# Substitutions in a nanobody against a plasmid stabilization system protein

The target was a plasmid stabilization system protein from Gammaproteobacteria.

Target sequence: MPCEIVWLPSAARDVDRLRSCIKSENPLAAQRAAKRIIEGVNIPQENPEAGAPVAGFIDYRVLMLTFGAGEYIIRYRRETVTRVVIIRVSHSKEDNF

Starting nanobody, numbered sequentially rather than by an antibody scheme: QWQLVESGGGLVQAGGSLRLSCTASGFTLSAFDTGWYRQTAGNEREWVAWISSSGDTKYADSVKGRFTISRDNAKNTVYLQMNSLKPEDTAVYYCAAYGYDPGIDRVVSYWGQGTPVTVSS

Structure prediction before any mutation:
């Protein structure tokens, strides 16, 4: 059975921010990127252990998705056996902030 | 239809080496991020190593310095070279490829069936 996915408000705002950043240059690319990020949540939904562990943070993982010219990073935590919480979403360009 | 197949597992004495292979058919593995995972009975899968589509690598602390992940694009294969093996490395080893598949226009994960590794003391 796939896990329940819970989006923190911060993660939902992250997706909106990323969409807005891309939209200024290419609205269709922004829509596609948002779709792919949301689809990426299917990976931890079906396999919560797929992401790489975060050093120093028990139960936290990152899943990196490469499409287009960049990498999208989904940070999530397995809250229970059947529940995954999406904490943050970022792009490799943003990782220096 | 796609397939990921692990091979190279077996029984080895502590201190020995094995090279695992993960070969893809039906899709181009180098377009995806690829990870190696391992699992012991009754436990969740543990991430071991990762190689990005661009060639960046990462390792779990427990295997750093002993394991090396690499890719041979001509053979559509990702390798895990495991050196200085310890009994605690005993597990079933899985490879997985994940990312966007343009052929079906979806983000997917593809998993192999696993190859068992036993390290005797």
């Amino acid at each position: 059975m796939p896990c329940e996915i819970v989006w923190l408000p911060s993660a939902a705002r992250d997706v909106d921010r990323l969409r807005s950043c891309i939209k200024s240059e290419n609205p269709l690319a922004a829509q596609r990127a948002a779709k792919r990020i949301i689809e990426g949540v299917n990976i931890p939904q079906e396999n919560p252990e797929a992401g790489a562990p975060v050093a120093g943070f028990i139960d936290y993982r990152v899943l990196m998705l490469t499409f287009g010219a960049g990498e999208y990073i989904i940070r999530y935590r397995r809250e229970t056996v059947t529940r995954v919480v999406i904490i943050r979403v970022s792009h490799s360009k943003e990782d220096n902030f | 239809q796609w397939q990921l197949v692990e091979s190279g597992g077996g029984l080895v004495q502590a201190g020995g080496s094995l090279r695992l292979s993960c070969t893809a058919s039906g899709f181009t593995l180098s377009a995806f991020d690829t990870g190696w995972y391992r699992q012991t009975a009754g436990n969740e899968r543990e991430w071991v190593a990762w190689i990005s589509s661009s060639g960046d690598t990462k390792y779990a602390d427990s295997v750093k310095g002993r394991f090396t992940i690499s890719r041979d694009n001509a053979k559509n294969t990702v390798y895990l070279q495991m050196n200085s093996l310890k009994p605690e490395d005993t597990a079933v080893y899985y490879c997985a490829a994940y990312g966007y598949d343009p052929g079906i226009d979806r983000v997917v994960s593809y998993w192999g069936q696993g190859t068992p590794v036993t390290v005797s003391s």

Binding was never measured, and all structures and outcomes described here were computational predictions.

## 1. Asp33Tyr and Tyr98Ala

The first variant combined Asp33Tyr in the binder's CDR1 with Tyr98Ala in CDR3. Asp33 had grazed target Met64, while Tyr98 lay against target Ile43 and Leu63. When both were introduced, the predicted complex was far weaker, and the starting design remained the incumbent, the best so far. The variant had no reliable pose. Losing a ring from a hydrophobic patch or adding bulk at position 33 could each have been responsible.

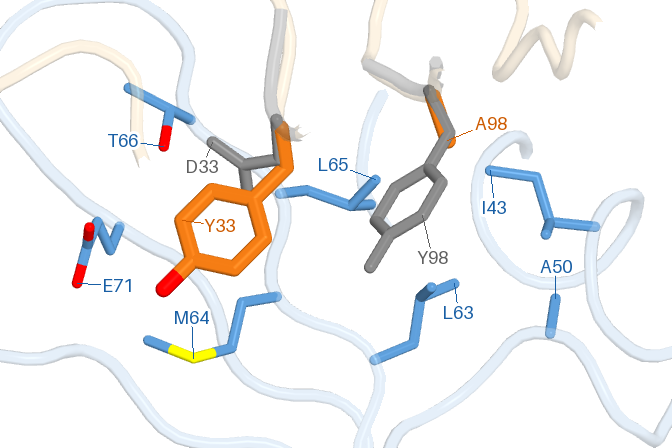
Tyr98Ala and Asp33Tyr on the earlier pose, with old side chains gray, new ones orange and target residues, including Ile43, Leu63 and Met64, blue. The close-ups each come from a single predicted structure, whose polar contacts are dashed; only those that persist from model to model count as bonds in the text.

## 2. Val107Leu

Val107Leu altered a CDR3 residue nestled among target Arg36, Glu39, Gly40, Ile43 and Leu65, its backbone hydrogen-bonded to Glu39. The binding prediction was a loss, and valine was retained. The variant could not be placed with confidence. Leucine is also hydrophobic but branches farther from the backbone, a shape that may have fitted poorly against the target helix.

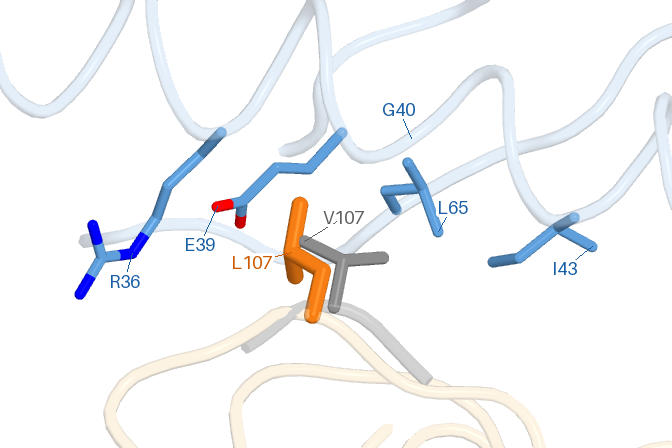
Val107Leu among target Arg36, Glu39, Gly40, Ile43 and Leu65.

## 3. Ser109Tyr

Ser109Tyr enlarged a CDR3 residue that had only brushed target Ile43. Modelling suggested that it loosened binding relative to the incumbent, which stood. No dependable arrangement of the chains emerged, perhaps because there was too little room for a ring beside Ile43.

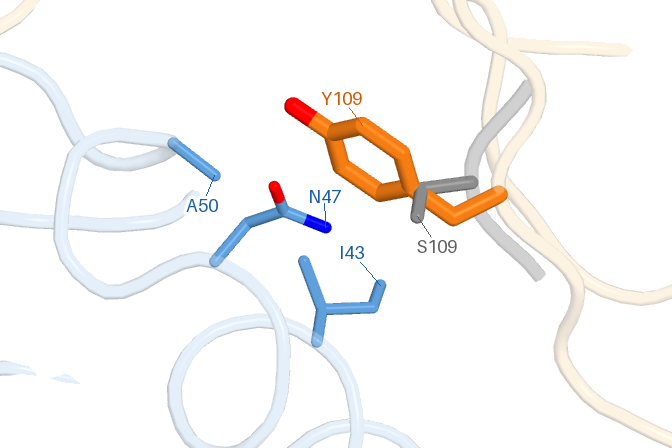
Ser109Tyr with target Ile43, Asn47 and Ala50.

## 4. Tyr98His

Tyr98His changed the CDR3 ring that rested on target Ile43 and Leu63. With this substitution, the predicted complex was tighter, and the variant became the incumbent. Histidine kept both contacts. Elsewhere, binder Val107 lost its contact with Ile43, and binder Asp33 came close to the like charge of target Glu71. Neither shift explained the gain, although a smaller ring may have settled more easily on the patch.

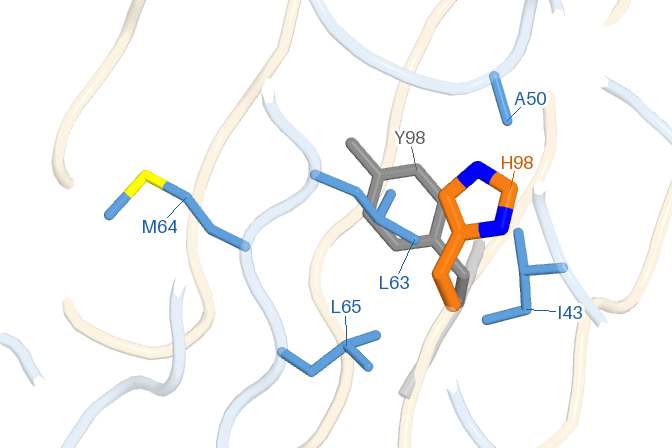
Tyr98His with target Ile43, Ala50, Leu63, Met64 and Leu65.

## 5. Trp50Ile and Val107Asn

Trp50Ile removed a CDR2 ring that lay on target Met64, and Val107Asn replaced the valine contacting target Arg36, Glu39, Gly40 and Leu65. The computed result was a large loss of binding, and neither was kept. The pose was uncertain. Both substitutions reduced nonpolar surface at the interface, a plausible cause, but their effects could not be separated.

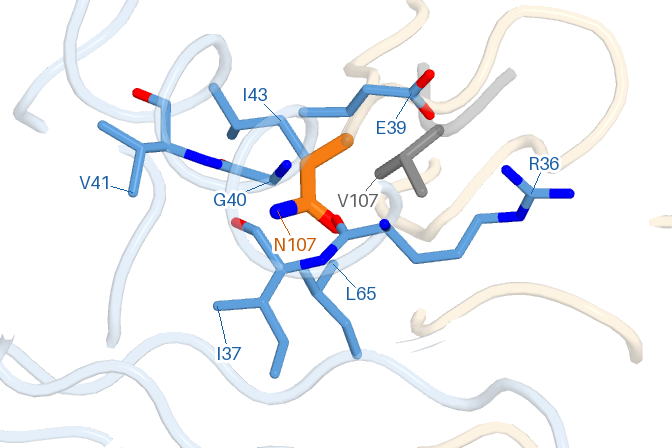
Val107Asn on the earlier pose, near target Arg36, Glu39, Gly40 and Leu65.

## 6. Ser109Arg

Ser109Arg replaced a serine that, in the incumbent, sat against target Ile43. The model suggested that it greatly loosened binding, so serine stayed. No trustworthy contacts could be assigned. As with tyrosine, the likeliest difficulty was a large side chain in a confined position, here with a charge beside a hydrophobic residue.

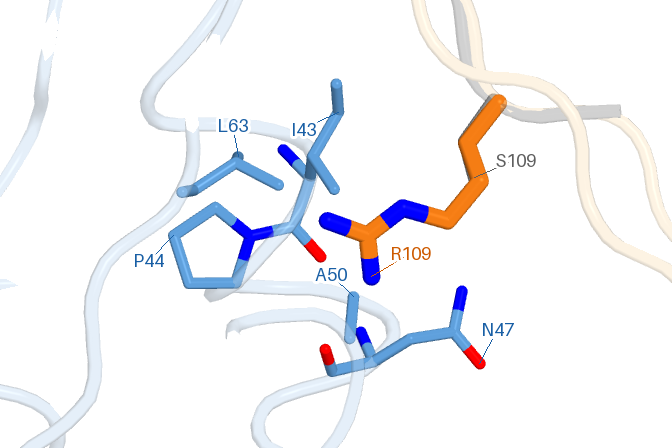
Ser109Arg on the earlier pose, near target Ile43, Asn47 and Leu63.

## 7. Asp105Thr and Ser109Thr

Asp105Thr and Ser109Thr both lay in CDR3, where Asp105 had formed a salt bridge with target Arg36 and Ser109 had contacted target Ile43. When they were introduced, the predicted complex was far weaker, and the incumbent stood. The binder found no convincing position. Neutral threonine cannot sustain a salt bridge, but the extra methyl group at position 109 may also have contributed.

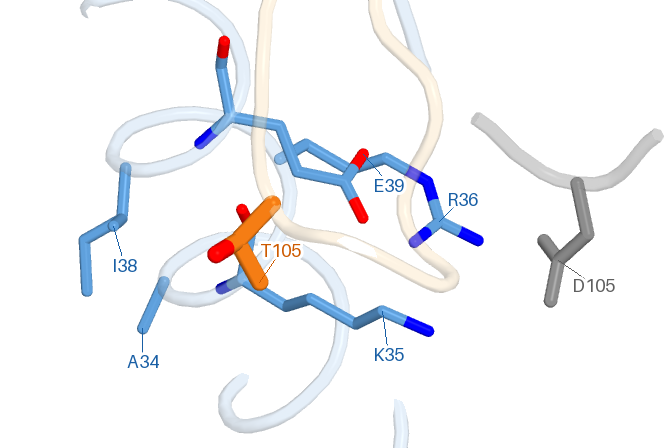
Asp105Thr on the earlier pose, near target Lys35, Arg36 and Glu39.

## 8. Ser52Asn

Ser52Asn lengthened a CDR2 residue that scarcely reached target Glu71. The binding prediction was essentially no change, and the substitution was not adopted. Asparagine lay against Glu71 and hydrogen-bonded to it. That bond may merely have replaced bonds to water, yielding little net benefit.

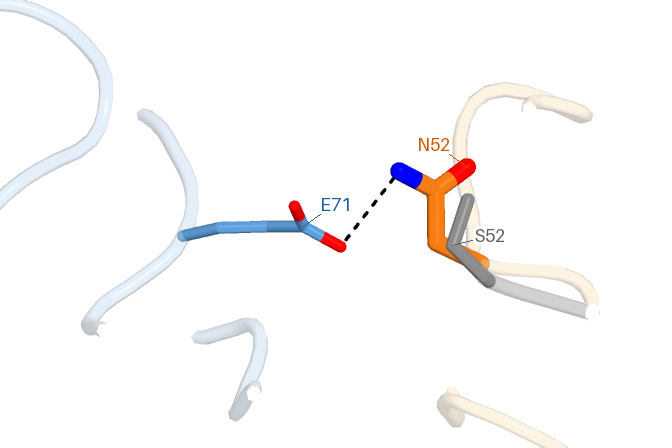
Ser52Asn beside target Glu71.

## 9. Asp33Ser

Asp33Ser removed a CDR1 carboxylate from a residue that contacted target Met64 and lay near acidic target Glu71. The modelled complex suggested tighter binding, and this variant, which also carried His98, became the incumbent.

Ser33 kept the Met64 contact and made a backbone hydrogen bond to target Thr66. Further backbone hydrogen bonds linked binder Ser53 to Glu71 and binder Tyr100 to Thr66. Against this, Ser53 lost a hydrogen bond to Thr66 and His98 its contact with target Ile43, while target Glu49 lost packing from binder Arg45 and lay near the like charge of binder Glu44. Relief of repulsion from Glu71 probably outweighed these costs.

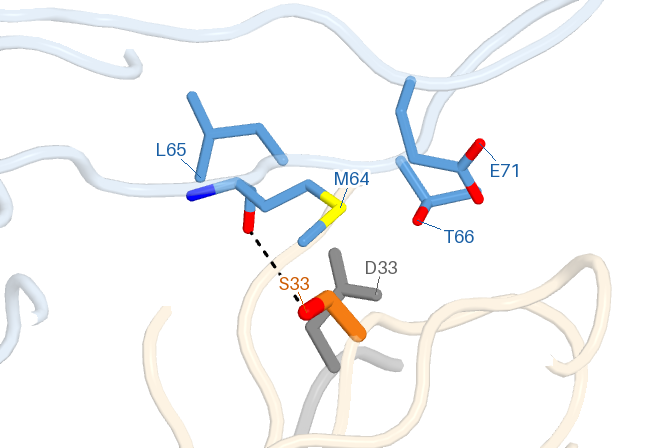
Asp33Ser with target Met64, Leu65, Thr66 and Glu71.

## 10. Phe32Arg

Phe32Arg replaced a CDR1 ring in marginal contact with target Thr66. With arginine present, the predicted complex was weaker, and phenylalanine was retained. Arg32 touched Thr66 just as lightly, but binder Val107 lost its contact with target Leu65. The ring may therefore have acted indirectly, by supporting the binder's loops.

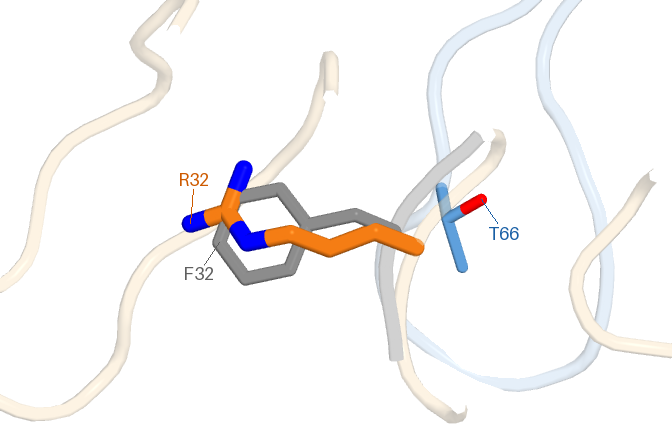
Phe32Arg beside target Thr66.

## 11. Ala31Asp

Ala31Asp added a negative charge to CDR1, where alanine had skimmed target Thr66. The computed effect on binding was negligible, leaving the incumbent in place. Aspartate made the same glancing contact, and its charge was presumably left facing solvent.

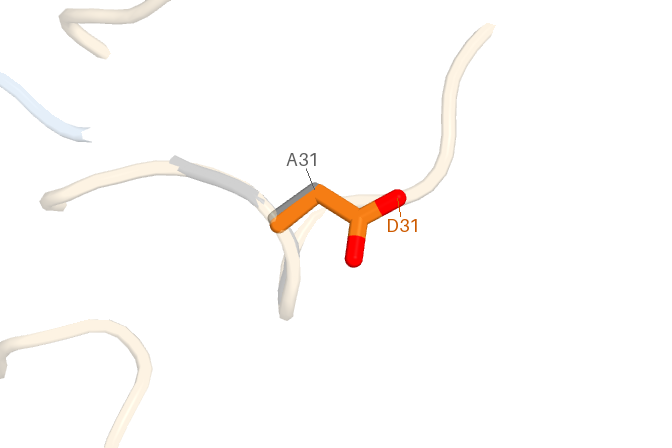
Ala31Asp, with no target residue close enough to be drawn.

## 12. Ala31Glu

Ala31Glu put a longer acid in place of the same alanine bordering target Thr66. The modelled complex suggested no appreciable change in binding, and alanine stayed. The added reach produced nothing beyond that faint contact, consistent with a position at the rim of the interface.

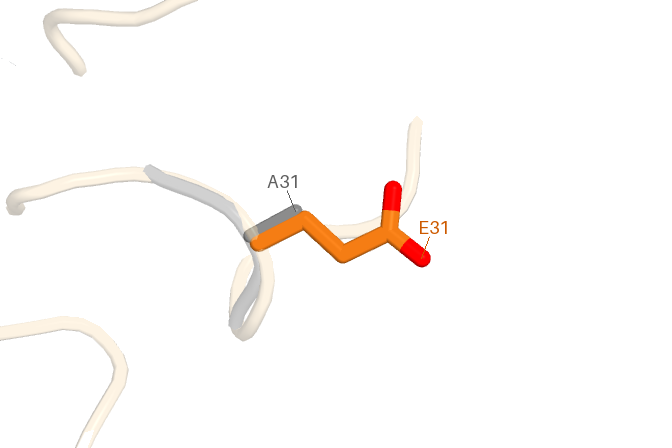
Ala31Glu, with no target residue within drawing range.

## 13. Val107Ile

Val107Ile added one carbon to the residue contacting target Arg36, Glu39, Gly40 and Leu65. When it was introduced, the predicted complex was about as tight as before, and the incumbent was kept. Isoleucine preserved those contacts and the backbone hydrogen bond to Glu39, and also reached target Phe67. Unlike leucine, it shares valine's branch at the β-carbon, which may explain why it was tolerated.

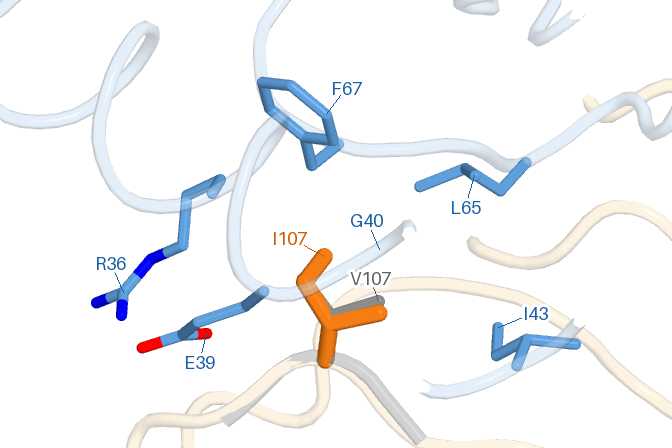
Val107Ile among target Arg36, Glu39, Gly40, Leu65 and Phe67.

## 14. Val107Arg

Val107Arg placed a long, charged side chain where valine met the target helix and target Leu65. The binding prediction was a large loss, and the variant was set aside. No reliable pose was obtained. Although target Glu39 offered an opposite charge, arginine was probably too large for the site and may have been repelled by target Arg36.

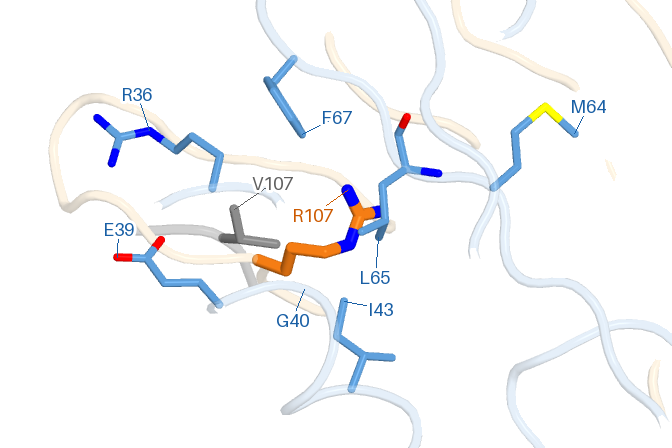
Val107Arg on the earlier pose, among target Arg36, Glu39, Ile43 and Leu65.

## 15. Ser53Glu

Ser53Glu altered a CDR2 serine that rested on target Thr66 and hydrogen-bonded to target Glu71 through both backbone and side chain. The modelled complex suggested looser binding, and the incumbent stood. Glutamate kept the Thr66 contact and the backbone bond, but exchanged the side-chain bond for a negative charge near Glu71. That exchange was the likely cause.

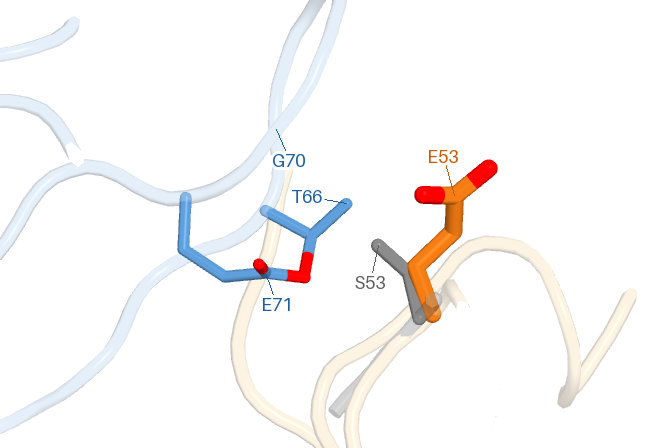
Ser53Glu with target Thr66, Gly70 and Glu71.

## 16. Ala31Thr and Lys58Ala

Ala31Thr was paired with Lys58Ala in CDR2. Ala31 had grazed target Thr66, and Lys58 had no consistent target partner. With both introduced, the predicted complex was weaker, and neither was carried forward. Contacts at the two positions were unchanged and binder Val107 gained one with target Phe67, so the contacts did not explain the loss. The earlier tolerance at position 31 cast suspicion on Lys58Ala, but it was not tested alone.

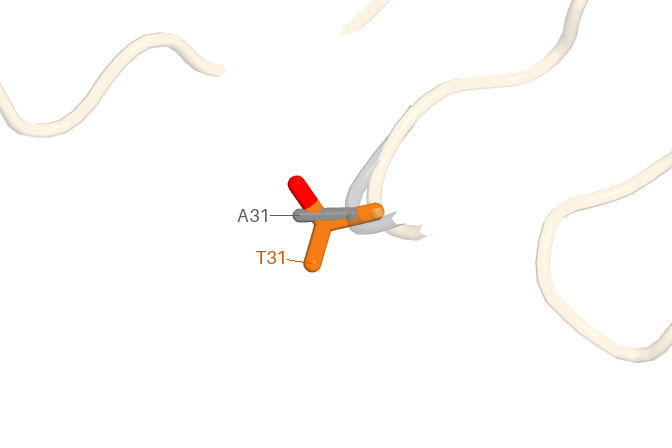
Ala31Thr, with no target residue near enough to appear.

## 17. Phe32Gln and Ser52Arg

Phe32Gln replaced the ring bordering target Thr66, and Ser52Arg a serine that now lay against target Met64 and Glu71. The computed result was a large loss of binding, and both were discarded. The binder could not be positioned confidently. Arginine may have crowded the interface despite its complementary charge, and removing Phe32 may have unsettled CDR1.

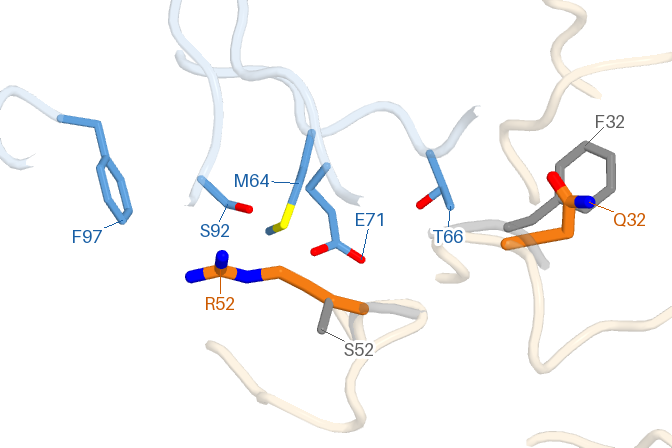
Ser52Arg and Phe32Gln on the earlier pose, near target Met64, Thr66 and Glu71.

## 18. Ser53Gly and Asp56Arg

Ser53Gly and Asp56Arg were combined in CDR2. Ser53 had engaged target Thr66 and Glu71, whereas Asp56 had no persistent target contact. The modelled complex suggested that the pair tightened binding, and the variant became the incumbent.

Gly53 made a backbone hydrogen bond to Thr66. Arg56 lightly touched target Met64, Glu71, Ser92, Asp95, Asn96 and Phe97, and binder Trp50 gained packing against Phe97. Binder Ser33 lost its packing on Met64, and both it and binder Tyr100 lost backbone bonds to Thr66. A positive charge plausibly suited Glu71, Asp95 and the target's C-terminus, while glycine may have eased the loop's turn; this variant could not apportion the credit.

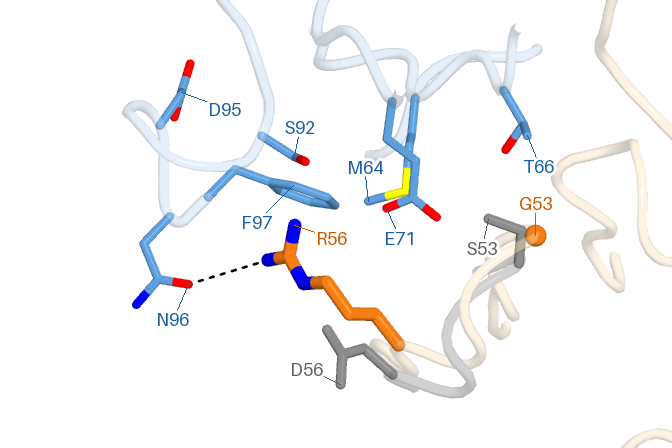
Ser53Gly and Asp56Arg with target Met64, Thr66, Glu71, Asp95 and Phe97.

## 19. Arg56Ala

Arg56Ala truncated the arginine that brushed target Met64, Glu71 and the C-terminal segment. When it was introduced, the predicted complex was weaker, so arginine was retained. Ala56 had no stable target contact. Binder Trp50 lost target Phe97, and binder Glu44 lost its packing on target Glu49 and its salt bridge to target Arg61, although binder Ser52 gained packing on Glu71. Arg56 thus appeared to contribute despite its light contacts, perhaps electrostatically. The effect of Gly53 alone remained unresolved.

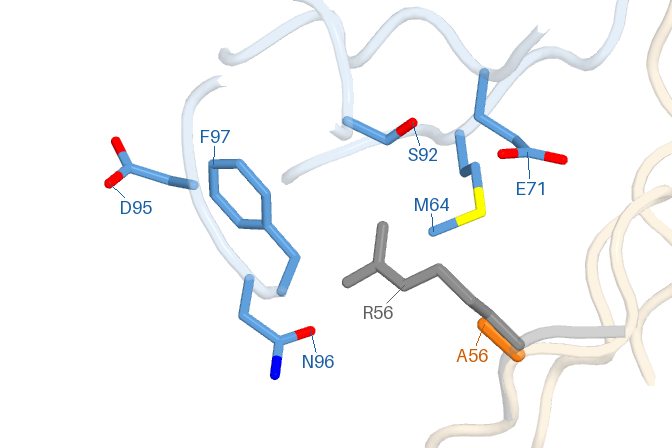
Arg56Ala with target Met64, Glu71, Ser92, Asp95, Asn96 and Phe97.

## The final design

The best design carried Asp33Ser, Ser53Gly, Asp56Arg and Tyr98His. It was predicted to bind far better than the starting nanobody, with a confidently modelled interface.

Final sequence: QWQLVESGGGLVQAGGSLRLSCTASGFTLSAFSTGWYRQTAGNEREWVAWISGSGRTKYADSVKGRFTISRDNAKNTVYLQMNSLKPEDTAVYYCAAHGYDPGIDRVVSYWGQGTPVTVSS

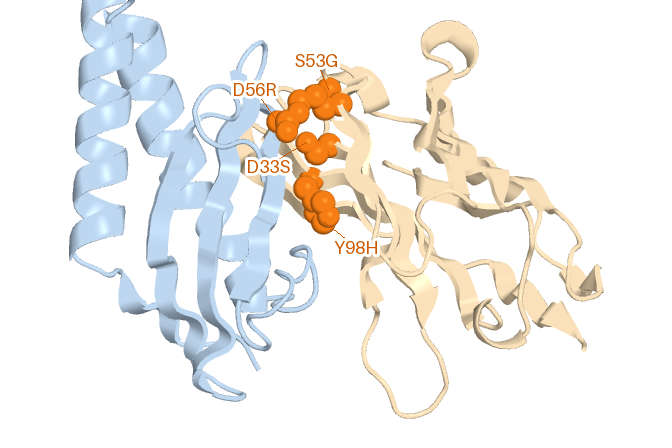
The final complex, with the target pale blue, the binder pale orange and side chains that differ from the start as orange spheres.

## What the predictions favored

Against the target helix and adjacent strand, the predictions favored compact CDR3 side chains. Binder position 107 suited a β-branched hydrophobic residue, valine or isoleucine, but not leucine or arginine. Histidine was preferred to tyrosine at position 98, on target Ile43 and Leu63, and serine to bulky residues at 109. In the final model, binder Tyr100 lay on target Arg36 and Phe67, and binder Asp105 paired with target Lys35, having initially paired with Arg36.

Around target Thr66 and Glu71, the predictions favored small, neutral residues at binder positions 33 and 53, serine or asparagine at 52, and arginine at 56. Phenylalanine was preferred at 32, whereas position 31 accepted either acid. Binder Trp50 covered a broad surface including target Leu63, Met64 and Phe97, and binder Lys58 also engaged Phe97, though neither was varied alone.

The framework, never substituted, completed the modelled interface. Binder Tyr37, Trp47 and Trp111 lay along the target loop from Asn47 to Pro53, while binder Glu44 formed salt bridges with target Arg61 and Arg78, and binder Arg45 with target Glu49.

Overall, the predictions favored preserving these aromatic and charged contacts while avoiding acids at binder positions 33 and 53, near target Glu71, and long or bulky side chains at 107 and 109.